Interviewer: The target is the UPF0122 protein GX755_01120 from a Syntrophomonadaceae bacterium, or possibly one domain of it: MEKVSRMALLLDFYGGLLTDKQRRVFELYYDHNLSLGEIAEECRISRQAVHDLLKRSEKSLESYELRLGLLDKFQRNQRKIKEALNWLKTLPQDGQGVETIDRISNLLYEIMDVEDDSHRV

The starting binder is a nanobody, numbered sequentially along its chain: QVQLVESGGGLVQAGGSLRLSCAASGFTFDVWRMEWYRQAPGKEREGVASIGFTGHGTRYADSVKGRFTISRDNAKNTVYLQMNSLKPEDTAVYYCNVKDFDPNIRLTSYWGQGTQVTVSA

Computed backbone of the complex, before any changes:
Amino acid sequence: MEKVSRMALLLDFYGGLLTDKQRRVFELYYDHNLSLGEIAEECRISRQAVHDLLKRSEKSLESYELRLGLLDKFQRNQRKIKEALNWLKTLPQDGQGVETIDRISNLLYEIMDVEDDSHRV
Amino acid sequence: QVQLVESGGGLVQAGGSLRLSCAASGFTFDVWRMEWYRQAPGKEREGVASIGFTGHGTRYADSVKGRFTISRDNAKNTVYLQMNSLKPEDTAVYYCNVKDFDPNIRLTSYWGQGTQVTVSA
Repeated sequence: MEKVSRMALLLDFYGGLLTDKQRRVFELYYDHNLSLGEIAEECRISRQAVHDLLKRSEKSLESYELRLGLLDKFQRNQRKIKEALNWLKTLPQDGQGVETIDRISNLLYEIMDVEDDSHRV
Repeated sequence: QVQLVESGGGLVQAGGSLRLSCAASGFTFDVWRMEWYRQAPGKEREGVASIGFTGHGTRYADSVKGRFTISRDNAKNTVYLQMNSLKPEDTAVYYCNVKDFDPNIRLTSYWGQGTQVTVSA
């Protein structure tokens, strides 16, 4: 997995353990692709401060993942769910089993869908 | 490039009917479920109907059950919403939605531009 994508995902799981400033700087760099200079100007701190903040935050996020493994567990679970959906596609899509296939696939879809869309049906 | 294009909205009197369409193109991933949402002025977006990959696993918001019917034509990559017995409360912008699940990137939600439905008393 690419570092940029990994850091964005670690932020999703562990960003609540960062200060608001750390989280904002991290988002600007990894989610919005701003340069260190652009972030320094935006946040009104030095380029070195931005660099040091990013480096400390990356180290903290990786340390949390080493100890807790939440991202790894999430990725393993998502692969298994996708595999289960693919097996469901191999079953006959007509007749007596179709309602059960739809019920199971709907549950798996909802488990995969981590967005909090509380207004979904 | 993924595109979702809604059509079929308009102005209709209470008790009337409309049929919405959402044409989907440009997907490089499996589309497990297609959904309709709506958003009325000053309100949060809410789910209206969803349909599973078999074409049979349908779900509806309580406020539209018995009046709305979702269907899909996988050959055309199109989802439909037949809306009967329309009420002024159904006035909203209607959106279709599809999600891409990739454990190595963030969840990507694809939305259409929306189609306005206005139901006069």

Where does it sit?

Designer: On a mostly helical surface. CDR1 lies by the target's L85, K89 and Y109, CDR2 by its V98, I101 and D102, and CDR3 reaches its Q75, Q78, D12 and D113. All the structures and binding outcomes here are computed predictions, not measurements. Each mutant is built on and compared with the reference, the best design so far.

Interviewer: Would I105->L/L107->F, in CDR3, bind better or worse than the reference?

Designer: Worse, by prediction. In the reference, I105 only grazes the target's S5, and L107 rests against its E115. The mutant has no reliable pose, so I can't say which mutation is responsible.

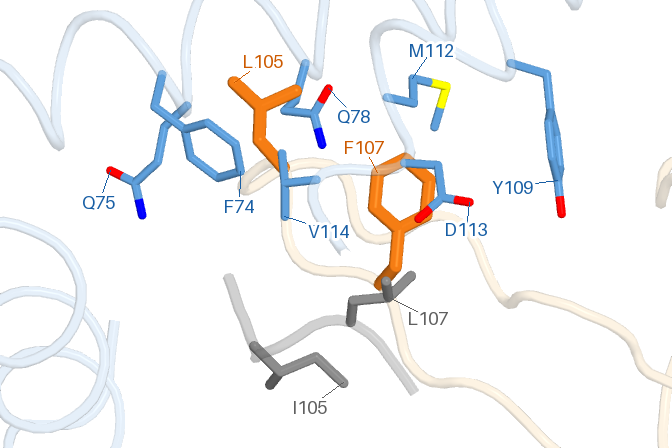
I105->L/L107->F overlaid on the earlier pose near the target's Q78 and M112, with old side chains gray, new ones orange and target residues blue. These views use one predicted model apiece and draw its polar contacts as dashes; the text counts only contacts that most of the models share.

Interviewer: With P103->F/R106->E, does the binder become less sticky?

Designer: Yes, it's predicted to be less sticky, with no dependable pose. P103 lies against the target's Q75 and Q78, and R106 forms salt bridges with its D12 and D31. Glutamate would face like charges, and losing proline may loosen the loop, but these effects aren't separated.

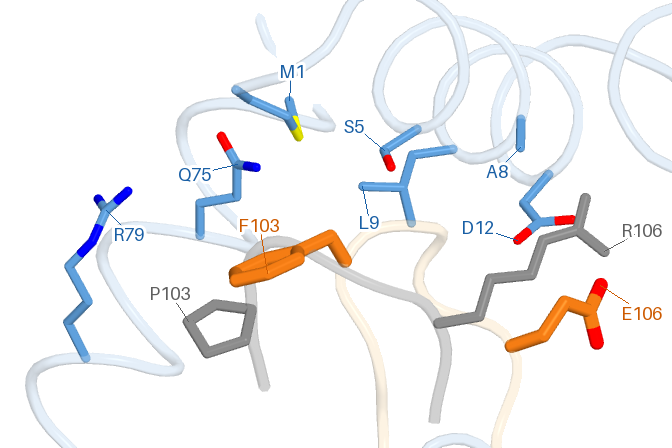
P103->F/R106->E overlaid on the earlier pose near the target's D12 and Q75.

Interviewer: Does T54->A, in CDR2, do anything to binding?

Designer: Yes, it weakens predicted binding. Threonine touches the target's V98 and hydrogen-bonds to its D102. Alanine has neither the hydroxyl nor the branch, which may be why no convincing pose emerges.

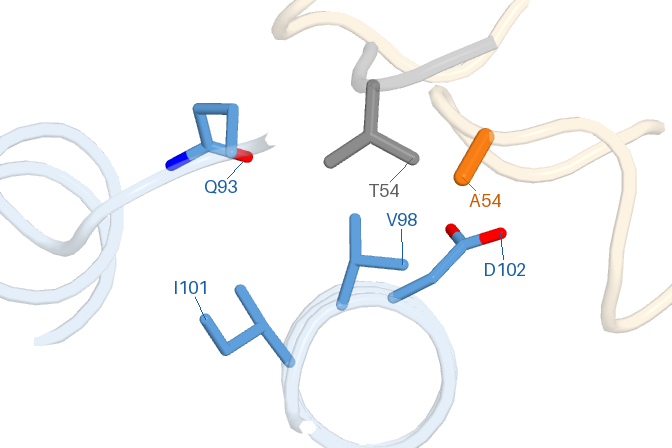
T54->A beside the target's V98, I101 and D102.

Interviewer: What's the expected outcome of I105->F?

Designer: Likely improved, and it becomes the reference. Where isoleucine hardly meets the target, phenylalanine lies against its Q75, Q78 and R79, with a backbone hydrogen bond to Q78. The ring plausibly covers the carbon stretches of those long polar side chains. The binder's V31 and W32 also pick up the target's Y109, though R59 loses its salt bridge to the target's E110.

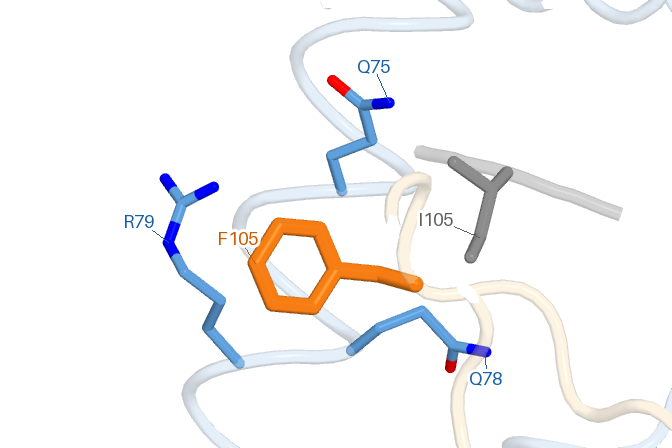
I105->F by the target's Q75, Q78 and R79, with the old binder overlaid on the new pose.

Interviewer: Is K99->H/F105->N better or worse?

Designer: Far worse in the prediction, with no trustworthy pose. Histidine is shorter than lysine and mostly neutral, so it's a poor substitute in salt bridges to the target's D113 and D117. Asparagine also removes the ring at 105. Either could matter.

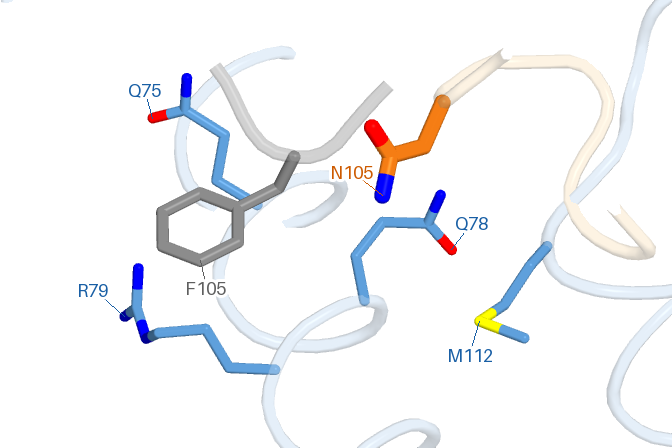
F105->N overlaid on the earlier pose near the target's Q75, Q78 and R79.

Interviewer: Does V31->I/F101->Q make it less sticky?

Designer: No, it's predicted to be far stickier, and both mutations carry forward. In CDR1, isoleucine keeps valine's contacts with the target's K82 and K89 and adds L85 and N86. In CDR3, glutamine keeps phenylalanine's packing against the target's Q78, K82 and M112, and adds a hydrogen bond to the Q78 backbone. Fuller packing and the new bond could both contribute.

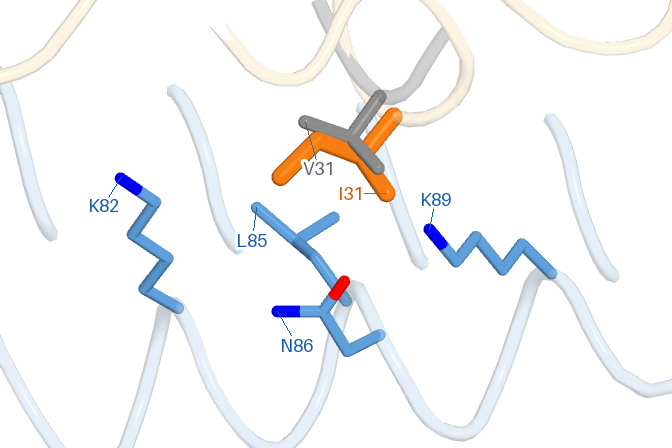
V31->I among the target's K82, L85, N86 and K89.

Interviewer: Does T54->S change anything?

Designer: Yes, modelled binding weakens. In this reference, threonine rests on the target's Q93, V98 and I101, while serine retains only Q93. With alanine also faring worse, I infer that threonine's branched shape matters and a hydroxyl alone isn't enough.

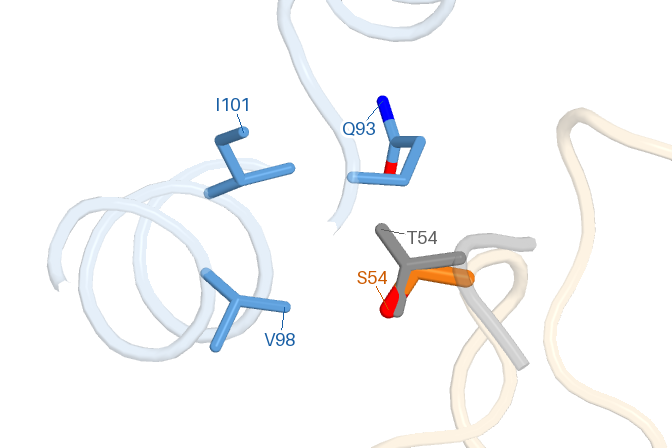
T54->S beside the target's Q93, V98 and I101.

Interviewer: What should we expect from K99->R?

Designer: Likely comparable binding, so lysine stays. Arginine preserves the salt bridge to the target's D113, but comes close to its positively charged R120. The framework gains contacts with the target's H119, without a net benefit.

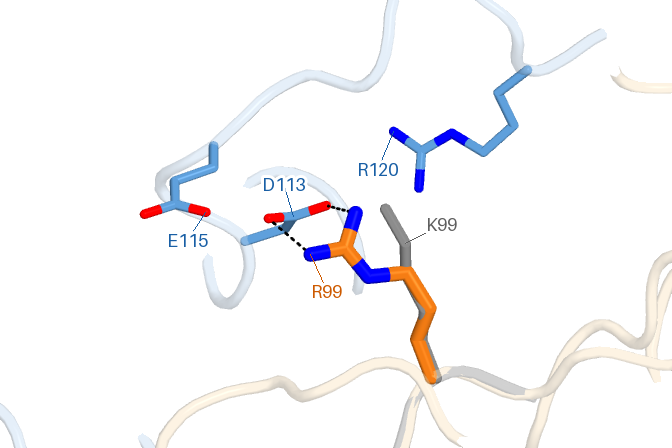
K99->R near the target's D113 and R120.

Interviewer: Would N104->G, in CDR3, bind better or worse?

Designer: Neither; it's predicted to be about the same, and asparagine stays. Asparagine touches the target's L9, whereas glycine makes a backbone hydrogen bond to its Q75. That side chain seems dispensable.

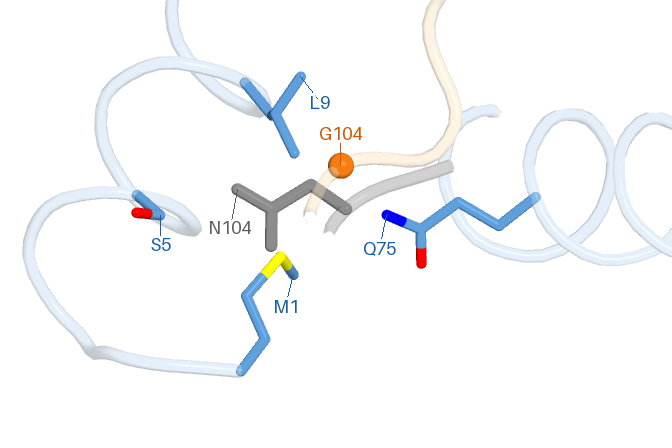
N104->G near the target's L9 and Q75.

Interviewer: Is the binder less sticky with I31->N?

Designer: Yes, much less by prediction, and the pose becomes uncertain. Isoleucine fits against the target's L85 and N86, between K82 and K89. Asparagine is similar in size but polar, suggesting that this spot wants a hydrophobic side chain, as valine and isoleucine both are.

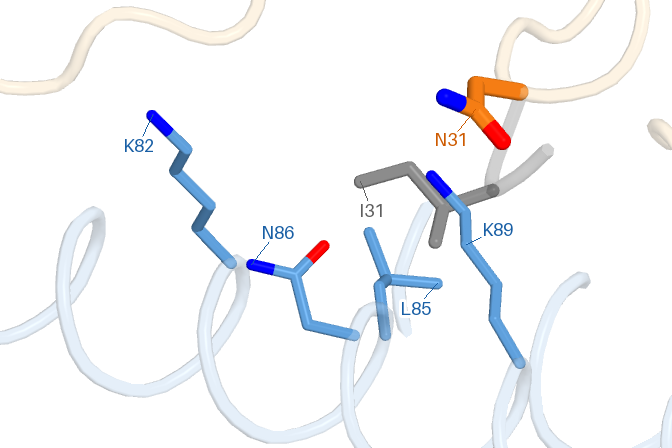
I31->N among the target's K82, L85, N86 and K89.

Interviewer: Does F53->I, in CDR2, have any effect?

Designer: Yes, it weakens computed binding. The ring spans the target's L88, K89, Q93, I101 and S105. Isoleucine keeps I101 and S105 and gains a backbone hydrogen bond to D102, but loses the rest. The binder's I31 and R33 also lose their backbone bonds to the target's Y109. Apparently this patch needs breadth as well as hydrophobicity.

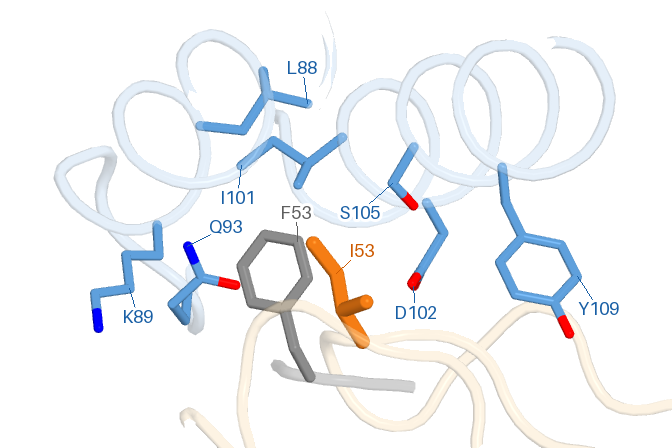
F53->I near the target's L88, K89, I101 and S105.

Interviewer: What's the outlook for D30->F/K99->Q?

Designer: Likely severely impaired, with no credible pose. The binder's D30 pairs with the target's K89, and its K99 with the target's D113. Neutral replacements can't form those salt bridges, though I can't apportion the loss between them.

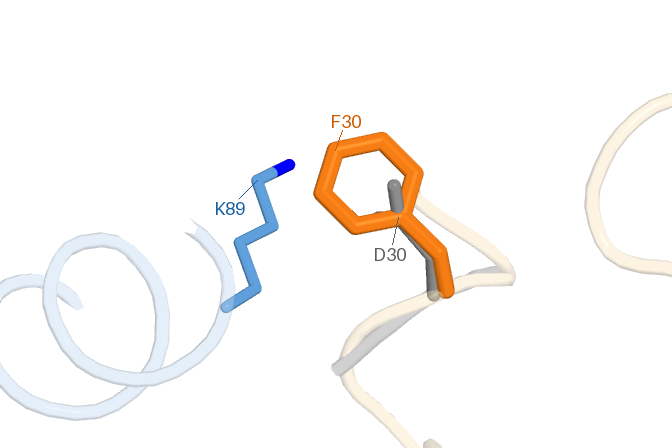
D30->F overlaid on the earlier pose beside the target's K89.

Interviewer: Is L107->N better or worse than the reference?

Designer: Predicted to be worse. Leucine now lies against the target's M112 and D113, while asparagine finds no stable contact. The binder's K99 salt bridge and Q101 hydrogen bond also disappear, so leucine's nonpolar packing may help hold CDR3 in place.

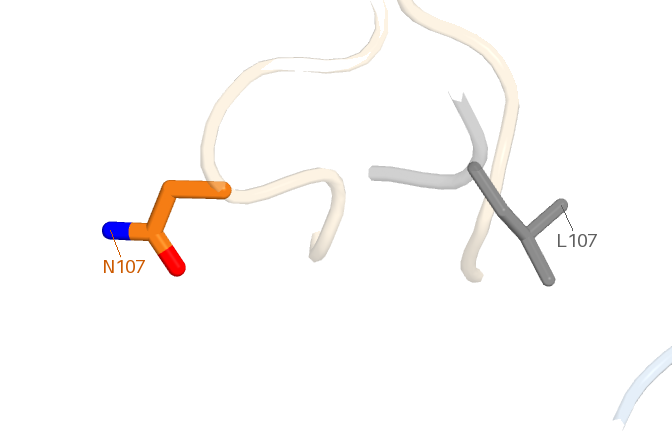
L107->N, with the old binder overlaid on the new pose and no target residue near enough to draw.

Interviewer: Does F105->T cost any stickiness?

Designer: Yes, the prediction is less sticky. Threonine gives up the target's Q75, Q78 and R79 and merely brushes its L9 and F74, presumably lacking the ring's reach. The binder's D100 gains a salt bridge to the target's K82, but K99 loses the one to D113.

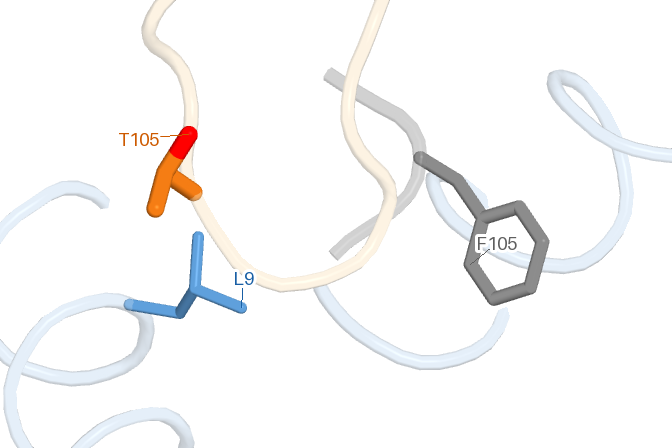
F105->T near the target's L9, with the old binder overlaid on the new pose.

Interviewer: Does G52->L, in CDR2, do anything?

Designer: Yes, it strengthens predicted binding and becomes the reference. Glycine scarcely touches the target's D102, while leucine packs against D102, N106 and Y109, apparently filling unused space. The binder's R33 loses its bonds to the target's D102 and N106, but T54 and G57 regain hydrogen bonds to D102, and R106 adds a salt bridge to the target's D116.

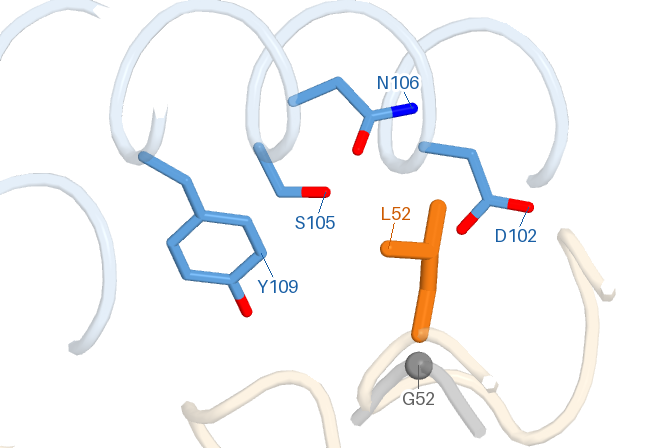
G52->L beside the target's D102, N106 and Y109.

Interviewer: What's expected of Q101->G?

Designer: Likely greatly impaired binding. Glycine loses the hydrogen bond to the target's Q78 backbone and nearly all the packing on Q78, K82 and M112. The binder's K99 and N104 lose contacts too, despite new salt bridges elsewhere. Phenylalanine and glutamine both occupy this space, so filling it probably supports the loop.

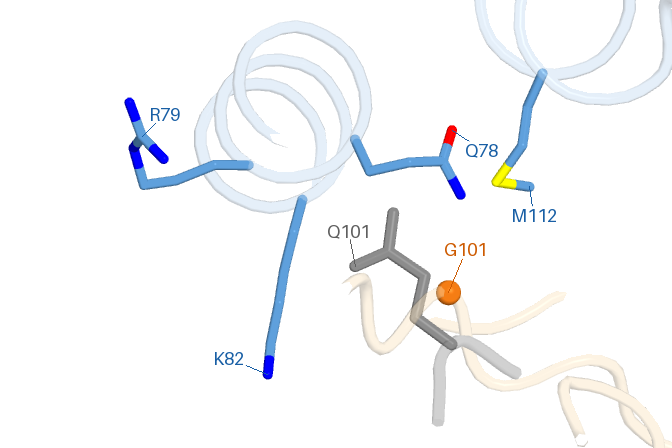
Q101->G near the target's Q78, K82 and M112.

Interviewer: Would F105->S bind better or worse?

Designer: Worse, as modelled. Serine leaves the target's Q75, Q78 and R79 and only skims its L9. The pose shifts, and the binder's I31 loses the target's K82 and Y109. As with threonine, a small side chain seems unable to stand in for the ring.

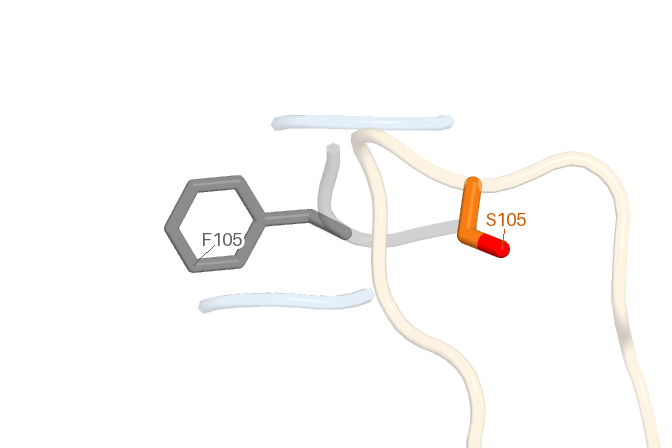
F105->S, with the old binder overlaid on the new pose and no target residue near enough to draw.

Interviewer: And with F105->I, is it less sticky?

Designer: Yes, far less in the prediction. Restoring the starting residue abandons the same patch for a faint touch on the target's L9, and the binder's K99 and N104 lose contacts. Hydrophobicity alone appears insufficient. The contacts don't explain why the drop exceeds serine's.

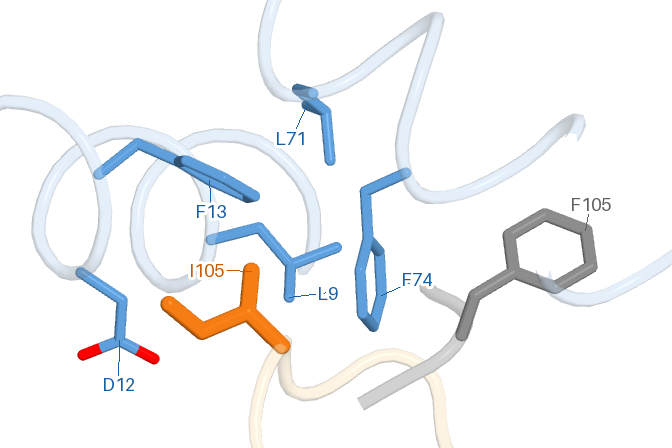
F105->I near the target's L9 and F74, with the old binder overlaid on the new pose.

Interviewer: Which design comes out best overall?

Designer: The one carrying V31->I/G52->L/F101->Q/I105->F. It has a confidently modelled interface and is predicted to bind far better than the start.

Its sequence is: QVQLVESGGGLVQAGGSLRLSCAASGFTFDIWRMEWYRQAPGKEREGVASILFTGHGTRYADSVKGRFTISRDNAKNTVYLQMNSLKPEDTAVYYCNVKDQDPNFRLTSYWGQGTQVTVSA

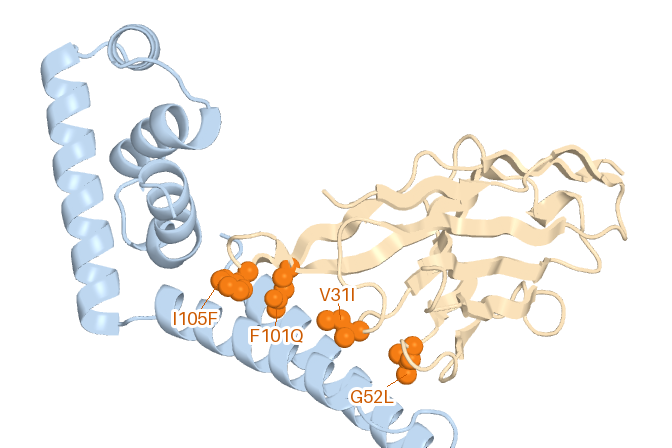
The final complex, with the target pale blue, the binder pale orange and side chains that differ from the start as orange spheres.

Interviewer: So what does this target want from a binder?

Designer: The predictions favor aromatic rings at binder position 105, against the target's Q75, Q78 and R79, and at 53, across its L88, K89 and I101. They favor aliphatic side chains at 31 by the target's L85, at 52 by its Y109 and at 107 by its M112. Threonine suits 54, and glutamine at 101 offers both packing and a hydrogen bond, though its gain comes only alongside I31.

They also favor keeping charges paired: lysine or arginine at 99 for the target's D113, D30 for its K89, and R106 for its D12 and D116. That advice is less certain, since those charges are only removed in double mutants. Position 104 tolerates glycine. What to avoid is trading the rings for smaller side chains, putting a polar residue like asparagine at 31 or 107, and trimming 54 or 101.